# Design review: a minibinder against a bacterial hemerythrin-like domain-containing protein

The starting design is a 76-residue minibinder with an N-terminal loop and two helices. Its target is a hemerythrin-like domain-containing protein from bacteria, possibly a single domain of it. All structures and binding outcomes here are computed predictions, and none has been measured.

Target sequence: MDALKLLTQQHAEAADLFERFEKAGKNARKTKEQLCQKLGDALTIHNTIEEKIFYPATKDARTEELLREAVEEHLAVKRLLADILQTDLGDAQFDAKMKVAQEQFQHHRQEEEKELFPVVRKMMERDELEQLGEEMEQLGNELKQQAAPRDQVLGETDHPAHI

Starting design: GDPDFDDLTPEEKQERKERFVANRAETAGERHAERFADEAARIRREGGSDEEIRAVFDEVMRELRPLLRSILKVLA

Computed backbone of the complex, before any changes:
């Protein structure tokens, strides 16, 4: 799968989980807990794939500023996610934290899909994007085998990823 | 702005392809070595067998094979 298509699908997955959380009834505590855990896993896996593979592979004079911004946007989302994962679901602030995280994620998504990905598309050959996508899928499958990939984020809130 | 890949000379195209596979070899190599070291250490701590460690090694080698084929294709 093309690397950009893979990331776009992962963005759509995370967006769906946020939307499903927002639409869940306030008495659907178990459902909301499961959605939050799935979202934490999906975002952690997605961010890790980008930071370990996609961003380093696409680092170029043409992408440098966009990548610097992207890792800071990742840090902002990671801090929100880490806080949410340590907040009791019954806390009055829980849904507000989720809404702010959703808004920050959507901003990050828009910056990548509207600004970064078009530049990467012009930089790289189809075969290179396909090979990069295969490496990214490999890492994603490895991370999905962990019991709780989301726990990774708790140690990633001090500074942006170095790429 | 920047020149598209199609605007490059054959030599420039080859150089870009070589840089791409070299970058992939460096970063994928580091990632797989770290994974093997971490998994092998974990298996040993948990009382796992040499066969379990060998299985991780074999998996790492299988995952590296497409990268090695890509390098050979670029050099051809």

In the binder's loop, Asp2 forms a salt bridge with target Arg62, and Phe5 rests on target Glu125. Along helix 1, Arg16, Phe20, Arg24, Arg31 and Arg35 follow the mostly helical target surface from Met123 to Glu142. On helix 2, Glu63 lies against target Gln138, and Ser70 hydrogen-bonds to target Gln131.

Each trial makes one or more substitutions in the parent sequence, meaning the best design so far.

## The N-terminal loop and the neighboring turns of helix 1

Trial 1 changes Phe5, which rests on target Glu125, to His. Versus the parent sequence, the variant is predicted to bind about equally well, and it is not kept. His5 has no lasting target contact and the binder sits differently, so the tie does not show that histidine can do phenylalanine's job.

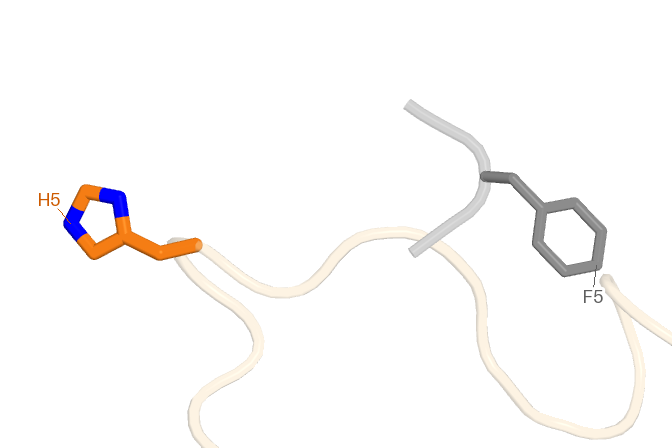
Phe5 to His, with the old binder laid onto the new pose, the old side chain gray and the new one orange; target residues, blue in close-ups, are too distant to be drawn here. Each close-up shows one of several predicted models, with close polar atoms joined by dashes; the text goes by what most predictions agree on, which may be fewer bonds.

Trial 2 combines Phe20 to Ser with Ala28 to Arg. Phe20 lies across target Met124 and Glu128, while Ala28 grazes target Glu135. Carrying both, the binder is predicted to bind far worse than the parent sequence, and it cannot be placed reliably. Losing the ring may remove important packing, or arginine may crowd the interface, but the two effects cannot be separated.

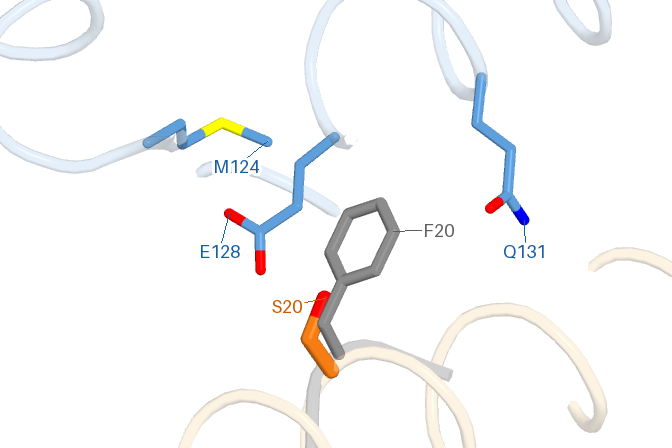
Phe20 to Ser, laid onto the earlier pose, with target Met124, Glu128 and Gln131.

Trial 3 changes Arg16 to His. The arginine hydrogen-bonds to the backbone of target Met123 and sits near the like charge of target Arg62. The variant's predicted affinity is higher, and it becomes the parent sequence. His16 hydrogen-bonds to target Glu128. Elsewhere, Asp4 and the Phe5 backbone engage target Lys122, and Asn23 bonds to the backbone of target Pro56. A shorter, mostly neutral side chain probably eases repulsion and lets the loop settle.

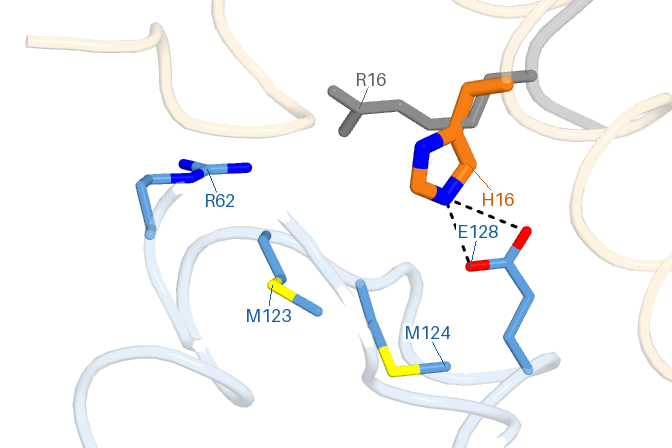
Arg16 to His, with target Arg62, Met123, Met124 and Glu128.

Trial 4 changes Phe5 to Trp. Phe5 now packs against target Met124 and Glu125 and shares a backbone hydrogen bond with target Lys122. Versus the parent sequence, modelled binding is far worse. Trp5 holds no stable contact, the pose shifts, and Asp2 loses its salt bridge to target Arg62. The larger ring may not fit where the loop meets the target.

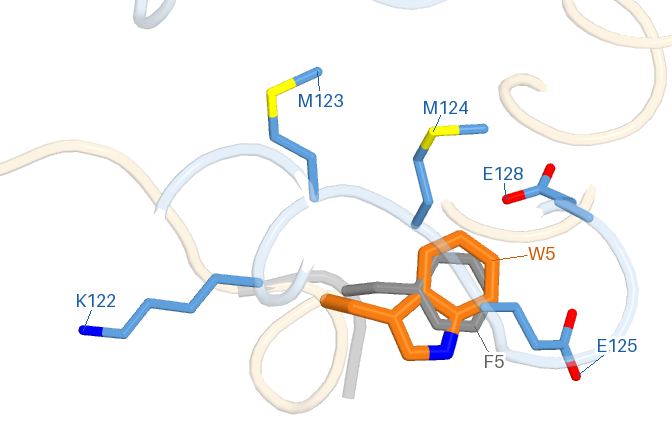
Phe5 to Trp, with target Lys122, Met124 and Glu125.

## The middle of helix 1 and the edge of helix 2

Trial 5 changes Arg24 to Lys. Arg24 lies against target Ala57 and Leu132 and forms a salt bridge with target Glu135. Carrying lysine, the binder is expected to bind far worse than the parent sequence. No dependable pose emerges, which suggests that positive charge alone cannot replace arginine's reach and broad hydrogen-bonding tip.

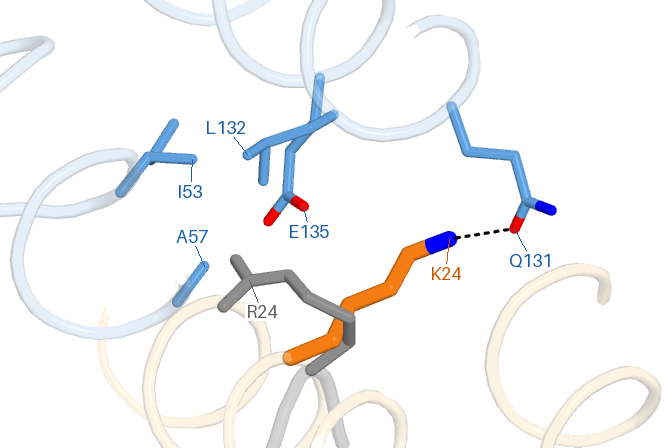
Arg24 to Lys, with target Ala57, Leu132 and Glu135.

Trial 6 pairs Phe5 to Lys with Arg24 to Asn. Phe5 touches target Lys122, Met124 and Glu125, and Arg24 touches target Ala57, Leu132 and Glu135. The variant's computed affinity is far lower than the parent sequence's, and its placement is uncertain. Losing either the aromatic ring or the long basic side chain could be responsible.

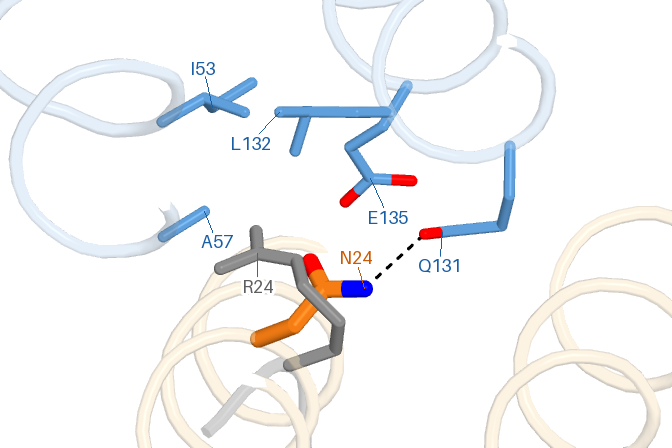
Arg24 to Asn, with target Ala57, Leu132 and Glu135.

Trial 7 changes Arg24, the partner of target Glu135, to Met. Versus the parent sequence, the variant is predicted to bind worse. Met24 packs against target Leu132 and Glu135, and new contacts appear elsewhere, including a salt bridge from Lys17 to target Glu125. Methionine seems to preserve much of arginine's packing without its charge pairing, which may explain why it costs less than lysine.

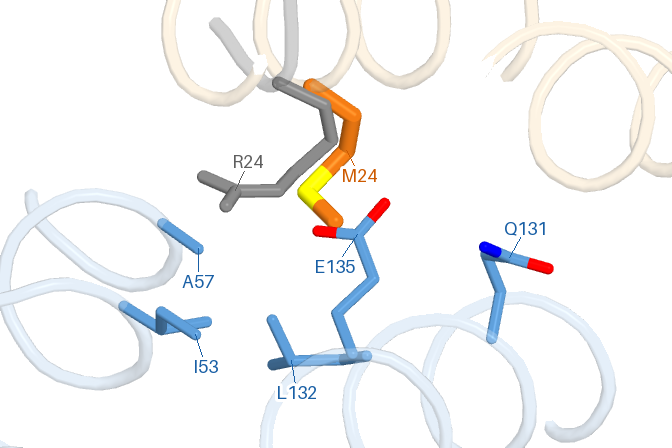
Arg24 to Met, with target Ala57, Leu132 and Glu135.

Trial 8 changes Glu63 to His. The glutamate lies against target Gln138, near the like charge of target Glu142. Carrying histidine, the binder is predicted to bind much like the parent sequence, which stays in place. His63 keeps the packing and removes the charge conflict, so that repulsion probably costs little.

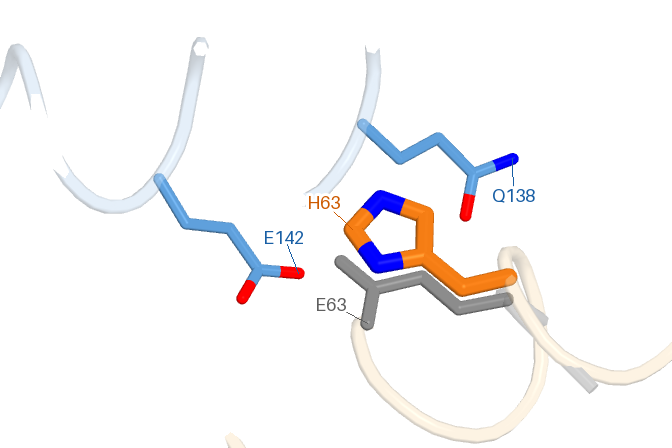
Glu63 to His, with target Gln138 and Glu142.

Trial 9 changes Phe20, which covers target Met124, Glu128 and Gln131, to His. The variant's modelled affinity is far lower than the parent sequence's, and it finds no well-defined position. This patch appears to need a larger, more hydrophobic ring than histidine offers, consistent with the earlier serine-containing variant.

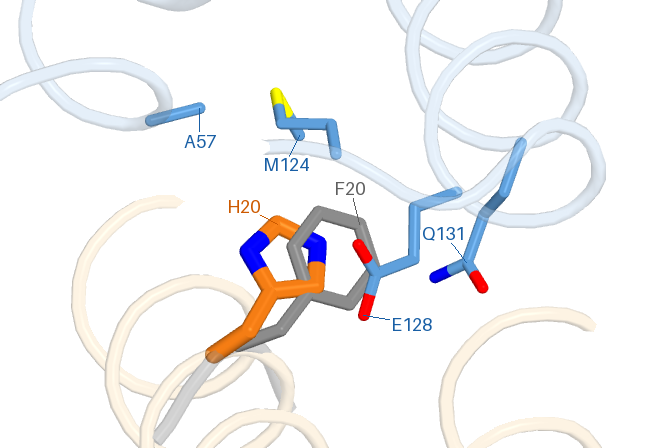
Phe20 to His, laid onto the earlier pose, with target Met124, Glu128 and Gln131.

Trial 10 changes Asn23, which hydrogen-bonds to the backbone of target Pro56, to Thr. Versus the parent sequence, predicted binding is about the same, and Asn23 stays. Thr23 only brushes that proline, while Phe20 gains contact with target Leu132. The hydrogen bond seems either dispensable or offset by the new packing.

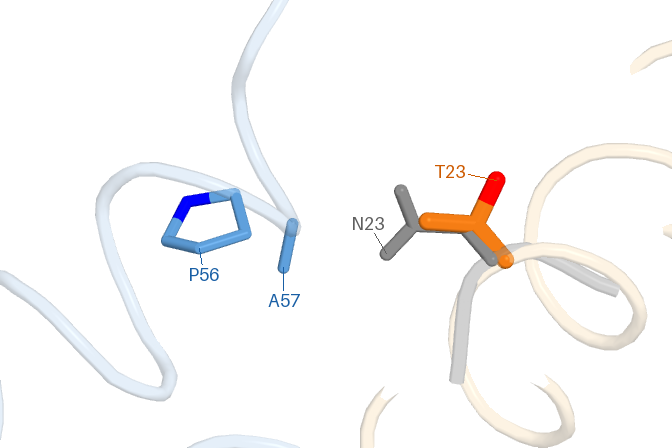
Asn23 to Thr, with target Pro56 and Ala57.

Trial 11 combines Asp4 to Gln with Asn23 to Tyr. The old residues touch target Lys122 and Pro56, respectively. Carrying both substitutions, the binder is expected to bind far worse than the parent sequence, and its pose is unresolved. Tyrosine may be too bulky, or the loop may miss an acid beside the target's lysine.

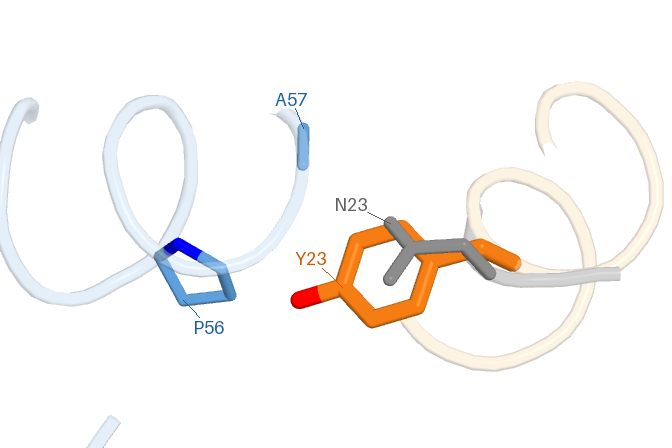
Asn23 to Tyr, with target Pro56 and Ala57.

Trial 12 changes Gly29, which has no regular contact with the target, to Arg. The variant's predicted affinity is far higher, and it becomes the parent sequence. Arg29 also stays off the target. His16 gains a hydrogen bond to the backbone of target Met123, Lys17 pairs with target Glu125, and Arg24 packs against target Glu135. Asn23 loses its bond to target Pro56, and Glu63 its packing against target Gln138. The benefit is presumably indirect: replacing flexible glycine may steady helix 1, and added positive charge may suit this acidic surface.

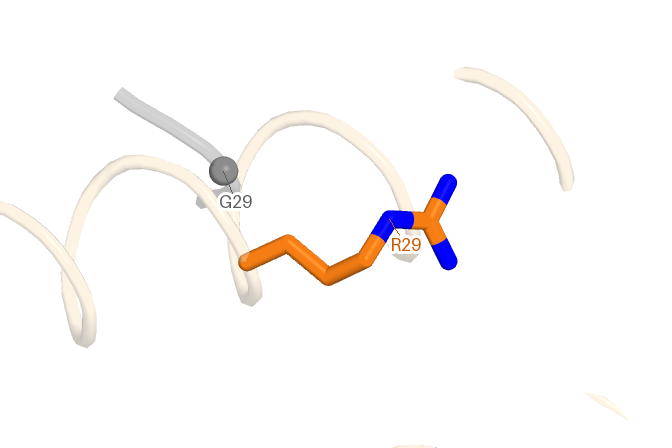
Gly29 to Arg, with no target residue near enough to be drawn.

## The outer ends of the interface

Trial 13 combines Asp2 to Leu with Glu63 to Gln. Asp2 has packing and a backbone hydrogen bond with target Arg62, near target Asp60. Glu63 has a backbone hydrogen bond with target Gln138, near target Glu142. Versus the parent sequence, the pair is predicted to bind equally well and is not kept. Leu2 retains only the packing, Gln63 keeps its bond, and Arg31 reaches target Ile53. Removing these acids from acidic surroundings apparently brings little net benefit.

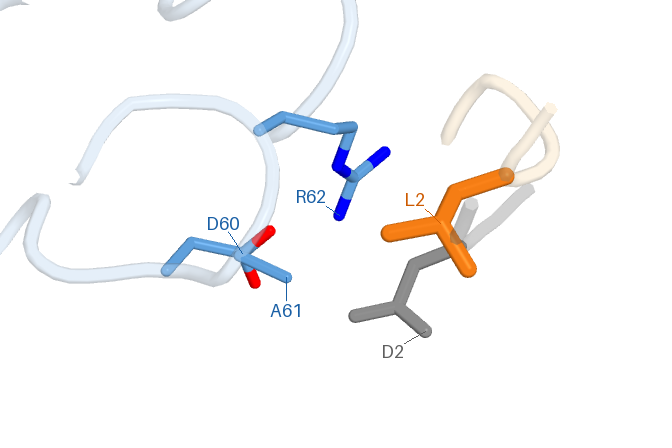
Asp2 to Leu, with target Asp60, Ala61 and Arg62.

Trial 14 combines Glu63 to Gln, beside target Gln138, with Lys73 to Arg, where the lysine has no persistent target contact. Carrying both, the binder is modelled to bind like the parent sequence, which is retained. Gln63 keeps the backbone bond, and Arg73 merely skims target Glu134, probably too lightly to matter.

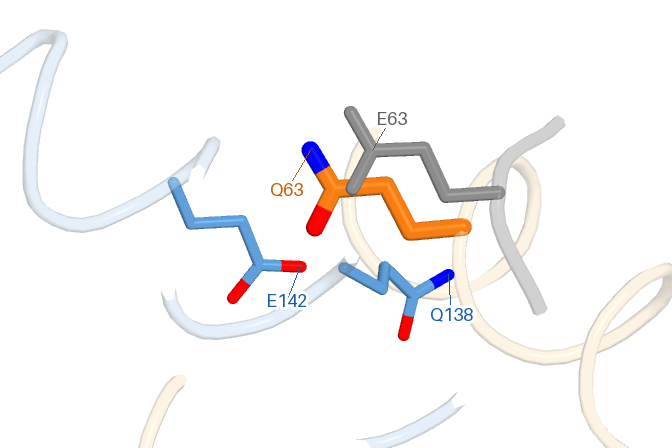
Glu63 to Gln, with target Gln138 and Glu142.

Trial 15 makes Glu63 to Gln alone, again beside target Gln138 and Glu142. The variant's computed affinity is about that of the parent sequence, so it is not adopted. The backbone bond persists, while Arg24 loses its packing against target Glu135. As with histidine, neutralizing this position seems to achieve little by itself.

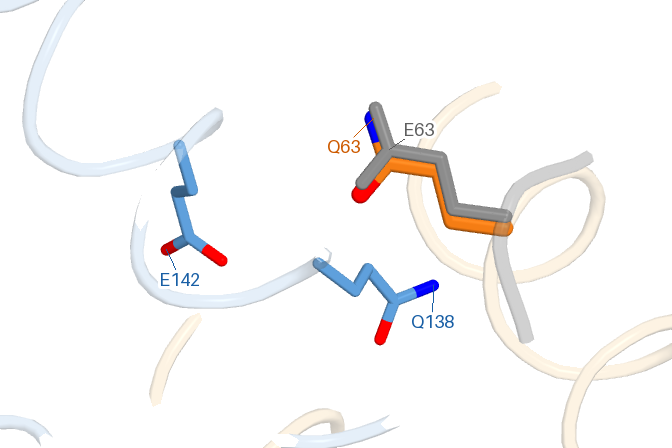
Glu63 to Gln, with target Gln138 and Glu142.

## Both helices around target Glu135

Trial 16 changes Leu67, which leans on target Glu135, to Asn. Versus the parent sequence, the variant is predicted to bind worse. Asn67 hydrogen-bonds to target Gln138 and Arg31 pairs with target Glu142, but Glu63 loses its backbone bond. The new polar contacts apparently do not repay the loss of leucine's packing and helix-forming tendency.

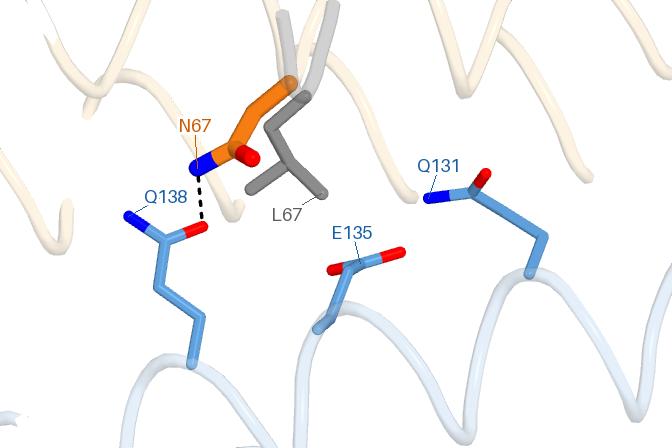
Leu67 to Asn, with target Gln131, Glu135 and Gln138.

Trial 17 changes Leu64, which makes no sustained target contact, to Gln. Carrying glutamine, the binder is expected to bind worse than the parent sequence. Gln64 makes none either, so the contacts do not explain the result. Leucine may help hold the binder's helices together.

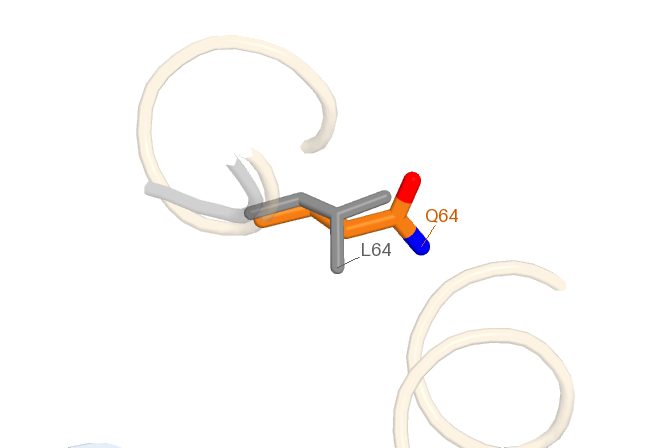
Leu64 to Gln, with no target residue near enough to be drawn.

Trial 18 makes Arg24 to Lys, now with Arg29 present. Arg24 packs against target Leu132 and Glu135 and forms a salt bridge with the latter. The variant's predicted affinity is far lower than the parent sequence's. Lys24 keeps the bridge and the leucine contact, and Arg31 gains contacts with target Ile53 and Glu135. However, packing is lost between Phe20 and target Gln131, and between Arg35 and target Glu142. Arginine's shape may therefore help align the whole helix.

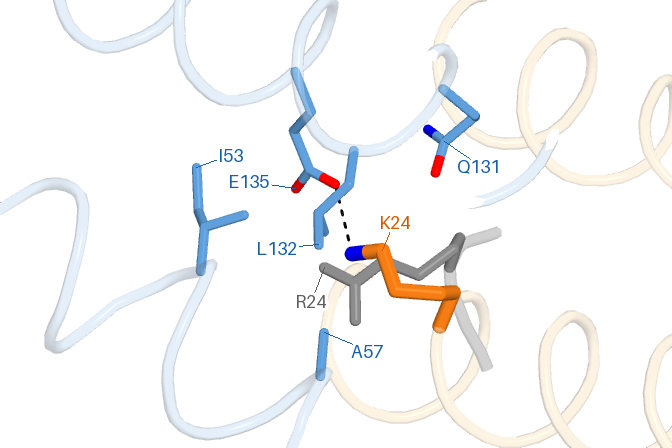
Arg24 to Lys, with target Ile53, Gln131, Leu132 and Glu135.

Trial 19 combines Ala28 to Val with Glu63 to Gln. Ala28 has no consistent target contact, and Glu63 has its backbone bond with target Gln138. Versus the parent sequence, the variant is predicted to bind better, and both substitutions are kept. Val28 packs against target Glu135 as Arg24 gives up that packing, Gln63 keeps its bond, and Ile71 gains a backbone hydrogen bond with target Gln131. Because Glu63 to Gln alone was neutral in this parent sequence, valine's added bulk is the likely source of the gain, though the two could cooperate.

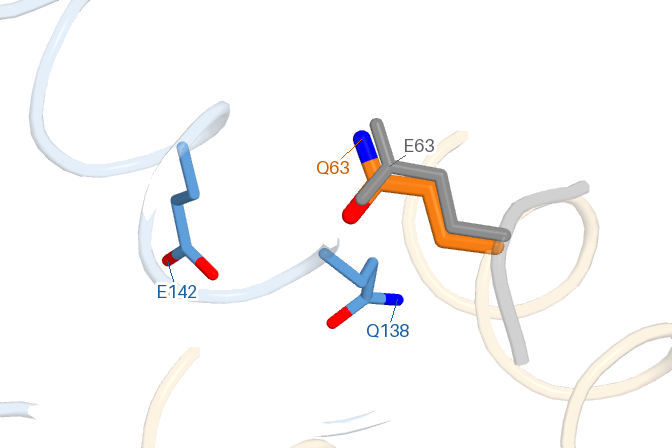
Glu63 to Gln, with target Gln138 and Glu142.

## The whole interface

The best design overall comes from trial 19 and carries Arg16 to His, Ala28 to Val, Gly29 to Arg and Glu63 to Gln. It is predicted to bind far better than the starting design, with a confidently modelled interface.

Final design: GDPDFDDLTPEEKQEHKERFVANRAETVRERHAERFADEAARIRREGGSDEEIRAVFDEVMRQLRPLLRSILKVLA

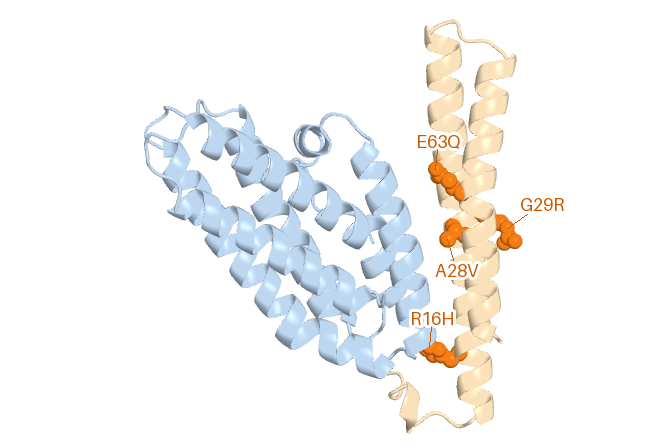
The final complex, with the target pale blue, the binder pale orange and the side chains that differ from the start as orange spheres.

The predictions favor a binder that covers target Met124 and Leu132 while pairing with the glutamates around them. Phe20 supplies the hydrophobic ring, and Arg24 combines packing with a salt bridge to target Glu135. Histidine is preferred to arginine at binder position 16, near target Arg62 and Glu128. Nonpolar side chains suit the flanks of target Glu135, namely Leu67 and probably Val28. Away from direct contact, arginine is favored over glycine at position 29, and leucine over glutamine at position 64.

The predictions argue against replacing Arg24, even with lysine, and against histidine at position 20, tryptophan at position 5 or asparagine at position 67. Tyr23 and Arg28 are suspect, but each was tried only alongside another substitution. Threonine is tolerated at position 23, and removing the binder's negative charge at position 63, alone or together with that at position 2, makes little predicted difference.